Side-chain choices for a minibinder against an Apea-like HEPN protein

The target is an Apea-like HEPN domain-containing protein from Pseudomonadota. The site of interest spans helices and loops toward the C-terminal end of its sequence.

Target sequence: MGLITKFDAAERQLIQAIRLFFREEDSVSIHTLSEAASQILYDIGKDIGAHSMFRDSDRIREDKRKEFLAILFKSRNFFKHADRDKNEKHEFKDEFNDFSLIEAINLHSTIKKMWIPETIAFHLWFGLNWSHLLVANTEYSAFIENLKAGRPKPFKNEKSLFNEVIDNFRSGRTVAQNVTLAAGL

Starting minibinder: NRYLRIAEKVVAESKTEKEALAKGKAAFKQALKDTGEEMSEDEEDDKLLLVSLKVAGLWKQKRFQEQ

In silico complex, binder last:
Amino acid sequence: MGLITKFDAAERQLIQAIRLFFREEDSVSIHTLSEAASQILYDIGKDIGAHSMFRDSDRIREDKRKEFLAILFKSRNFFKHADRDKNEKHEFKDEFNDFSLIEAINLHSTIKKMWIPETIAFHLWFGLNWSHLLVANTEYSAFIENLKAGRPKPFKNEKSLFNEVIDNFRSGRTVAQNVTLAAGL
Amino acid sequence: NRYLRIAEKVVAESKTEKEALAKGKAAFKQALKDTGEEMSEDEEDDKLLLVSLKVAGLWKQKRFQEQ
């Protein structure tokens, strides 16, 4: 008998959402999985003081937070039911998933107290892709700038490389021959 | 195989993230020279990014556990 905790369900949903994301699969499905995971993790995280990263986060500009949250909640409701809006049409941009996922992985890592291959990969991708939104002179923004340093070309949303990154972390392999993540991933 | 231990050692022994990344990138470039392997500039850039992401991931886990 396969008993599943709320956290296990959220983690499985988040893992699948991230994998679909890097495989450039259906954005509505990604959003629904990501938002379901995020809601569970948020509810669990309240008991340990975890907070939504976007309200007081030093990773997202303050002047963008309220608008971002309004857009995220509208879409998830549109995708879940049709009791009041069965004839409405909704504009959904794929990039909304970037922000839905970054919130979910932040809650996940706070609760679990560790990273997993998928959440590490997305966190690094998000910082590279959205580096212009990061608050300057933070640990995260400095980390991303150092990651970019010395590279001859700008980051071009190289999602396929991140599938390989996830595989390497899970297998313990790297492009530099068997460099593995330390025990604890 | 020698470069595996250098990359892990660099993360474990570095005092800063910048130091860890720089040493990891240098280890990749030295490994490429040692093997004599030829690859395109785009392929080399992609592999350099992958190595950098691996070092970054190891550093991030280390920093999170220290918080």

Every structure here is predicted, and every outcome is computed from those models rather than measured. All substitutions are in the 67-residue binder, and residues numbered above 100 belong to the target. Each mutant is made from, and compared with, the running best, initially the starting design.

What does Ala56→Val do in the binder's third helix?

Prediction: The mutant underperforms in silico, so Ala56 stays. Valine is bulkier and less suited to helices, but neither design docks reliably enough for contacts to explain the result.

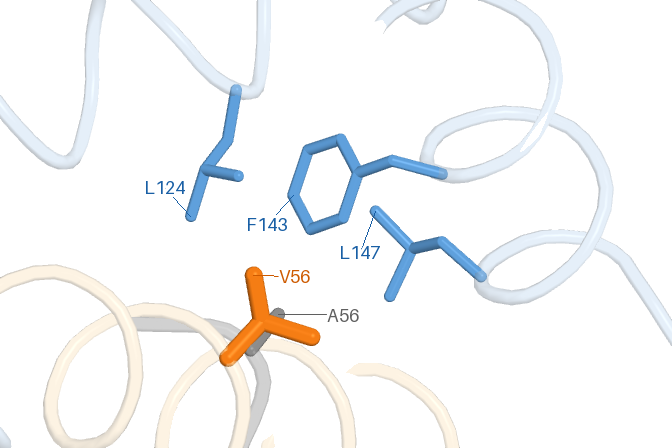
Ala56→Val near target Leu124, Phe143 and Leu147, with the old side chain gray, the new one orange and target residues blue. In every panel, a dashed line is a polar contact in that particular model; the text goes by what most predictions agree on, which may be fewer bonds.

How does Leu53→Lys, in the same helix, fare?

Prediction: It is computed to be unfavorable, and Leu53 is retained. A charge replaces a hydrophobic side chain, though the binder's placement remains too uncertain to identify any lost contact.

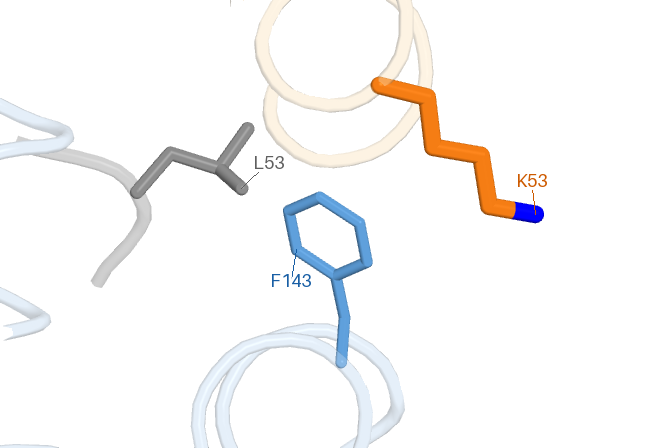
Leu53→Lys near target Phe143, with the old binder superimposed on the new pose.

What follows from Glu17→Tyr in the second helix?

Prediction: The substitution is predicted to be helpful and enters the running best. The binder now adopts a well-defined pose, with Tyr17 lying against target Phe143 and Asn146 and hydrogen-bonding to the Phe143 backbone. A ring tipped with a hydroxyl plausibly anchors this spot by offering both packing surface and a hydrogen-bond donor.

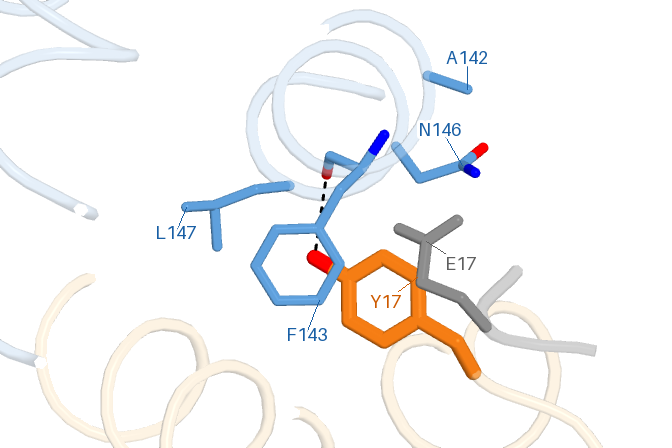
Glu17→Tyr beside target Ala142, Phe143, Asn146 and Leu147.

Does Arg63→Asn, late in the third helix, matter?

Prediction: It is computed to be neutral and is not kept. Arg63 forms a salt bridge with target Glu139, whereas the shorter, uncharged asparagine finds no lasting partner. The bridge apparently contributes little.

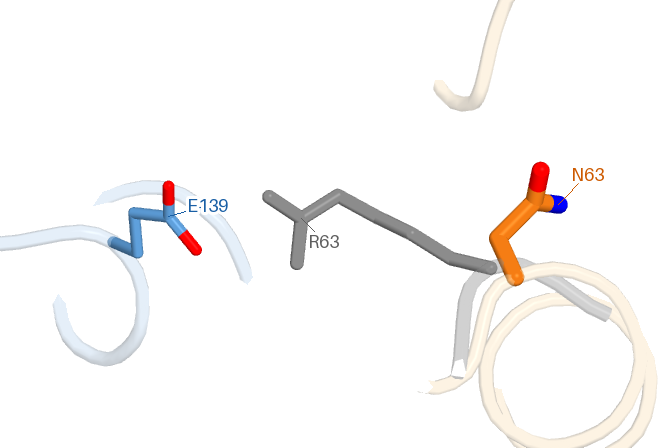
Arg63→Asn near target Glu139.

What happens with Leu50→Met, midway along the third helix?

Prediction: The change is predicted to be harmless but brings no gain, so Leu50 stays. Methionine keeps leucine's contacts with target Glu164 and Val165 and adds Leu161. Elsewhere, binder Asp45 trades a salt bridge with Arg151 for contact with Pro152, Asp46 pairs with Lys153, and Ala56 leaves Leu147. These shifts may cancel out.

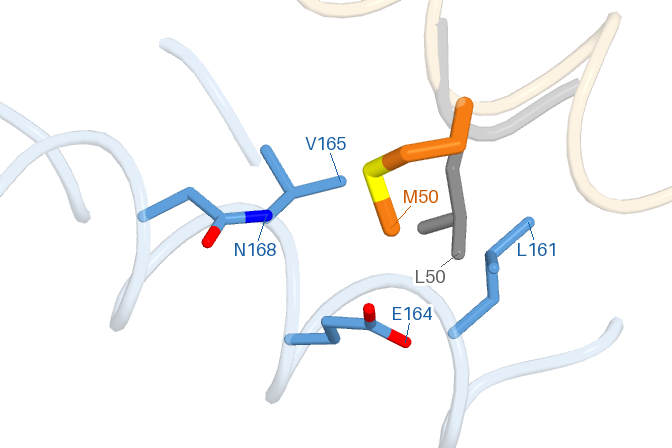
Leu50→Met among target Leu161, Glu164, Val165 and Asn168.

And the neighboring Leu49→Met?

Prediction: This mutant ties with the running best in silico and is set aside. Leucine touches target Arg151 and Phe155, while methionine touches Arg151, Leu128 and Leu161. Either hydrophobic side chain seems adequate here.

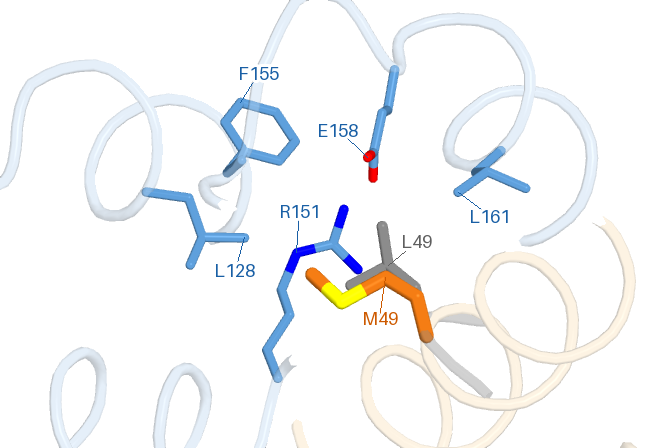
Leu49→Met with target Leu128, Arg151, Phe155 and Leu161.

What is the effect of Phe64→Met, near the third helix's end?

Prediction: The mutant outperforms in silico and becomes the running best. Both side chains rest against target Lys113, Met114 and Trp115, so the contacts alone do not explain the gain. Flexible methionine may fit this loop more comfortably than a rigid ring.

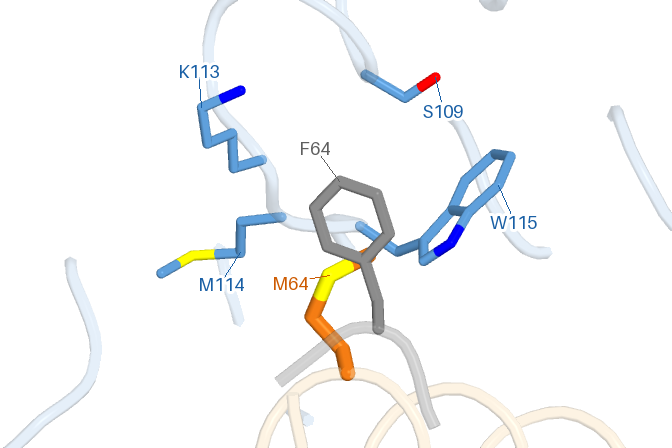
Phe64→Met beside target Lys113, Met114 and Trp115.

How does Lys18→Met in the second helix compare?

Prediction: It is predicted to be harmful, and Lys18 remains. Either residue touches target Asn146, and binder Lys54 even gains a hydrogen bond to the Asn168 backbone. The contacts leave the decline unexplained, although lysine may better suit a polar neighbor.

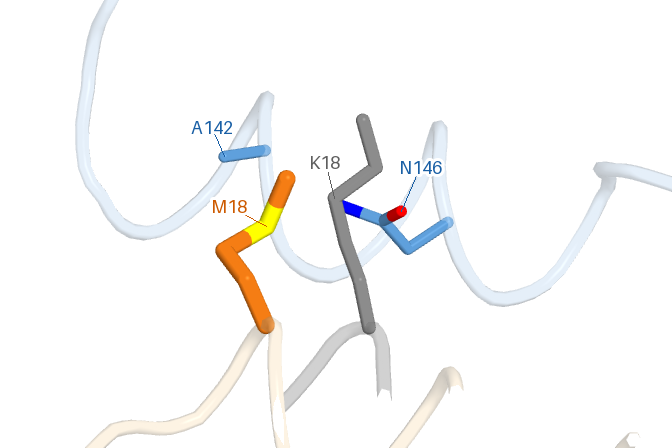
Lys18→Met near target Ala142 and Asn146.

What does Ala56→Met do in the third helix?

Prediction: It is computed to be strongly unfavorable and is dropped. Methionine meets target Leu124 and Phe143, as alanine does, and binder Leu49, Leu50 and Gln61 gain contacts. However, Tyr17 loses its hydrogen bond to Phe143, and both Tyr17 and Lys18 part from Asn146. The longer side chain probably wedges the second helix away from the target.

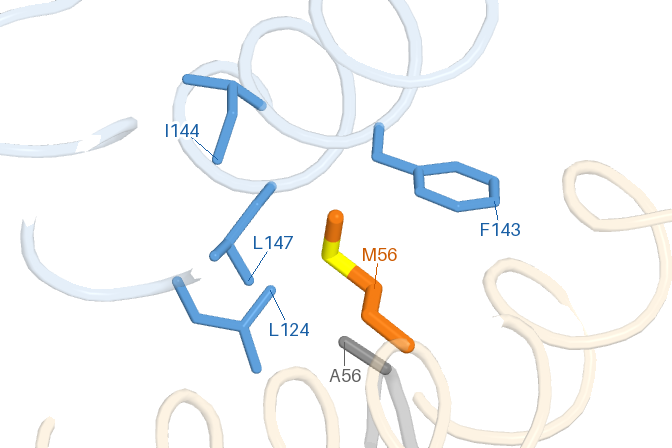
Ala56→Met among target Leu124, Phe143, Ile144 and Leu147.

What comes of Lys54→Leu in the same helix?

Prediction: This mutant outperforms in silico by a wide margin and is the new running best. Lysine touches only target Asn168, whereas leucine also reaches Val165 and Phe169. Binder Leu50 gains Leu161 and Gln61 gains Trp115, while Ala56 loses Leu124. Leucine likely covers a hydrophobic patch on the target helix that a charged side chain serves poorly.

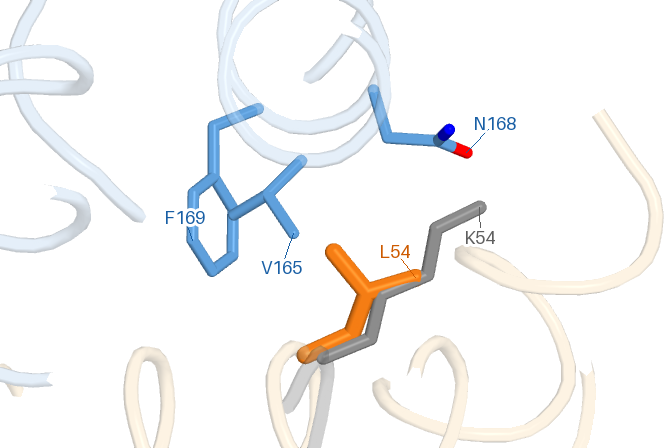
Lys54→Leu against target Val165, Asn168 and Phe169.

Does Gln65→His, near the binder's C-terminus, make a difference?

Prediction: It is computed to be neutral, so Gln65 stays. Glutamine has no persistent target contact, while histidine hydrogen-bonds to the backbone of target Gln177. Such a peripheral bond may merely replace one with water.

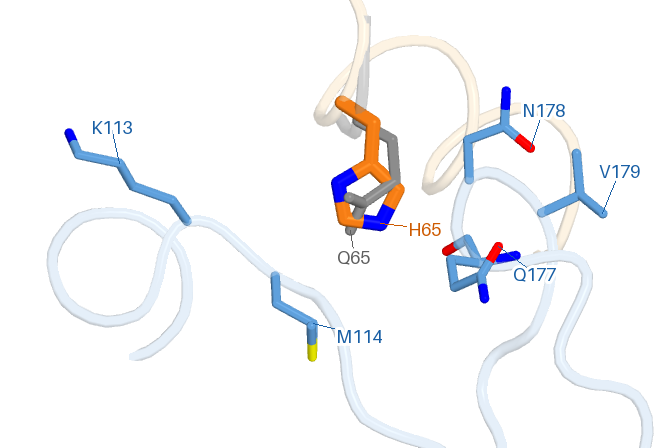
Gln65→His near target Lys113, Met114, Gln177 and Asn178.

How does the third helix respond to Ala56→Phe?

Prediction: The substitution is predicted to be very harmful, and alanine is kept. Ala56 sits against target Phe143 and Leu147, while the ring meets Leu124, Tyr140 and Phe143. Binder Tyr17 picks up Glu139, and Asp45 and Asp46 gain loop contacts, but the Tyr17 hydrogen bond disappears, as do the contacts of Tyr17 and Lys18 with Asn146. Methionine causes the same losses and valine also underperforms, suggesting that this position has room only for something small.

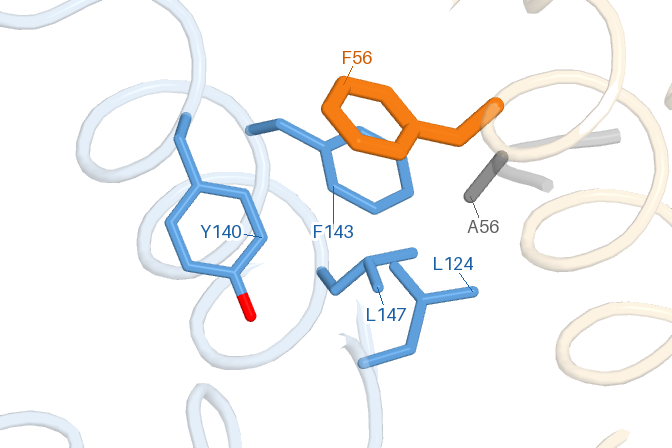
Ala56→Phe among target Leu124, Tyr140, Phe143 and Leu147.

What about Lys60→Phe, one turn farther along?

Prediction: The mutant underperforms in silico and is discarded. Both residues contact target Trp115, Ile120, His123 and Phe143, and binder Ala56 regains Leu124. No lost contact accounts for the result, but a broad, rigid ring may fit less well than lysine's slender chain.

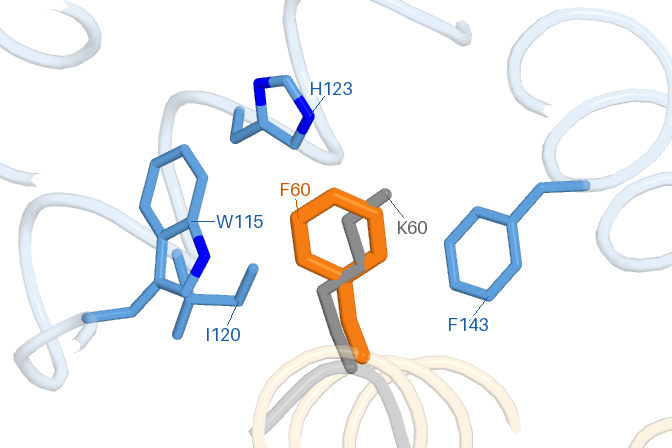
Lys60→Phe with target Trp115, Ile120, His123 and Phe143.

What does Glu41→Gln change, early in the third helix?

Prediction: It is predicted to be harmless, with no benefit, and the running best stands. Neither residue engages the target consistently, which probably explains why removing the charge matters so little.

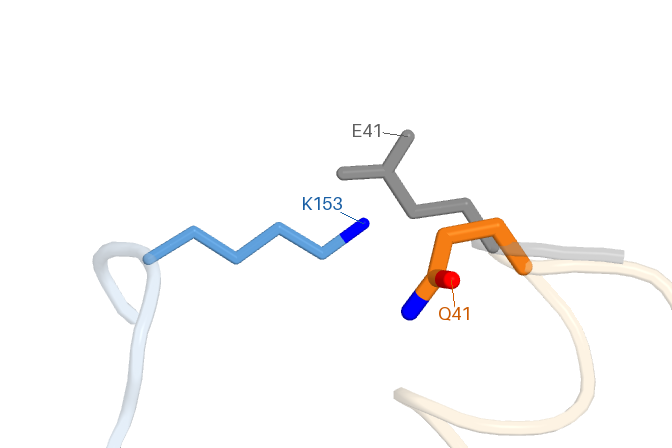
Glu41→Gln shown with target Lys153.

How does Asn1→Ser fare in the binder's N-terminal loop?

Prediction: The two designs are about level in silico, and Asn1 stays. Asparagine only grazes target Asn168 and Ser171, while serine hydrogen-bonds to Asn168. A bond from a presumably mobile chain end seems to add little.

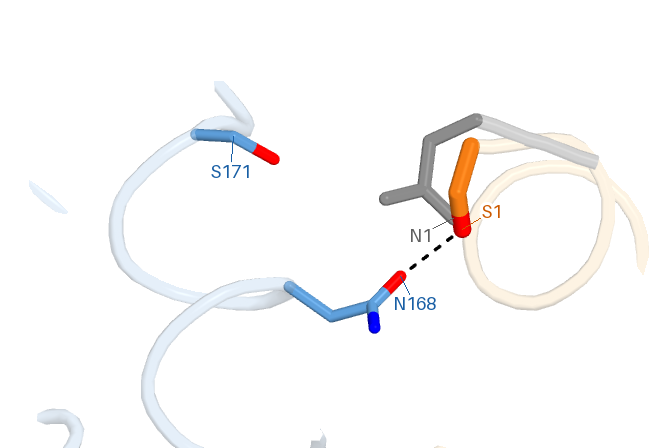
Asn1→Ser near target Asn168 and Ser171.

What results from Lys60→Met in the third helix?

Prediction: The substitution is computed to be neutral and is not carried forward. Methionine keeps lysine's contacts with target Trp115, Ile120, His123 and Phe143, and both it and binder Ala56 gain Leu124. Since methionine is tolerated and phenylalanine is unfavorable, a flexible, unbranched shape appears to matter more here than charge.

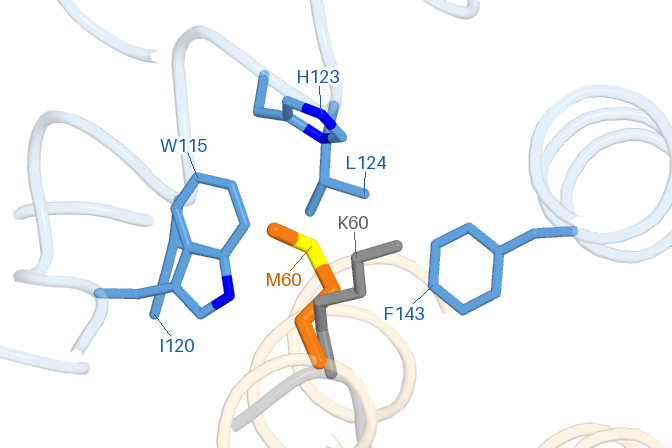
Lys60→Met among target Trp115, Ile120, His123, Leu124 and Phe143.

The best design overall combines Glu17→Tyr, Lys54→Leu and Phe64→Met. It far outperforms the start in silico, and its interface is predicted with confidence.

Final sequence: NRYLRIAEKVVAESKTYKEALAKGKAAFKQALKDTGEEMSEDEEDDKLLLVSLLVAGLWKQKRMQEQ

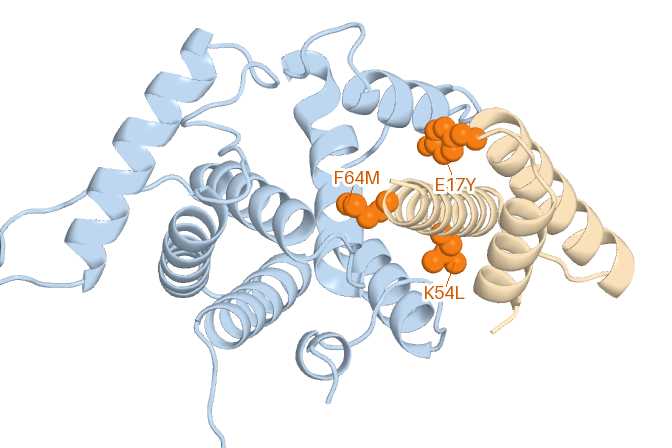
The whole final complex, with the target pale blue, the binder pale orange and the side chains that differ from the start as orange spheres.

Against this target, the predictions favor a binder whose third helix presents a largely hydrophobic face. Binder Leu49, Leu50, Leu53, Leu54 and Leu58 together cover target Leu124, Phe155, Leu161, Phe162, Val165 and Phe169. Leucine is strongly preferred to lysine at 54, and methionine is tolerated at 49 or 50. Around target Trp115, the models favor flexible chains over phenylalanine: lysine or methionine at 60, and methionine at 64. Binder Gln61 adds a hydrogen bond to the Trp115 backbone, while Asp42 and Lys47 form salt bridges with target Lys153 and Glu164, respectively, though no mutant tests these positions.

On the second helix, the predictions favor tyrosine at 17, hydrogen-bonded to the target's Phe143 backbone, with lysine rather than methionine at 18. They give little reward for extra hydrogen bonds at the binder's ends. Above all, they argue against bulk at 56, where alanine appears to let both helices reach the target together.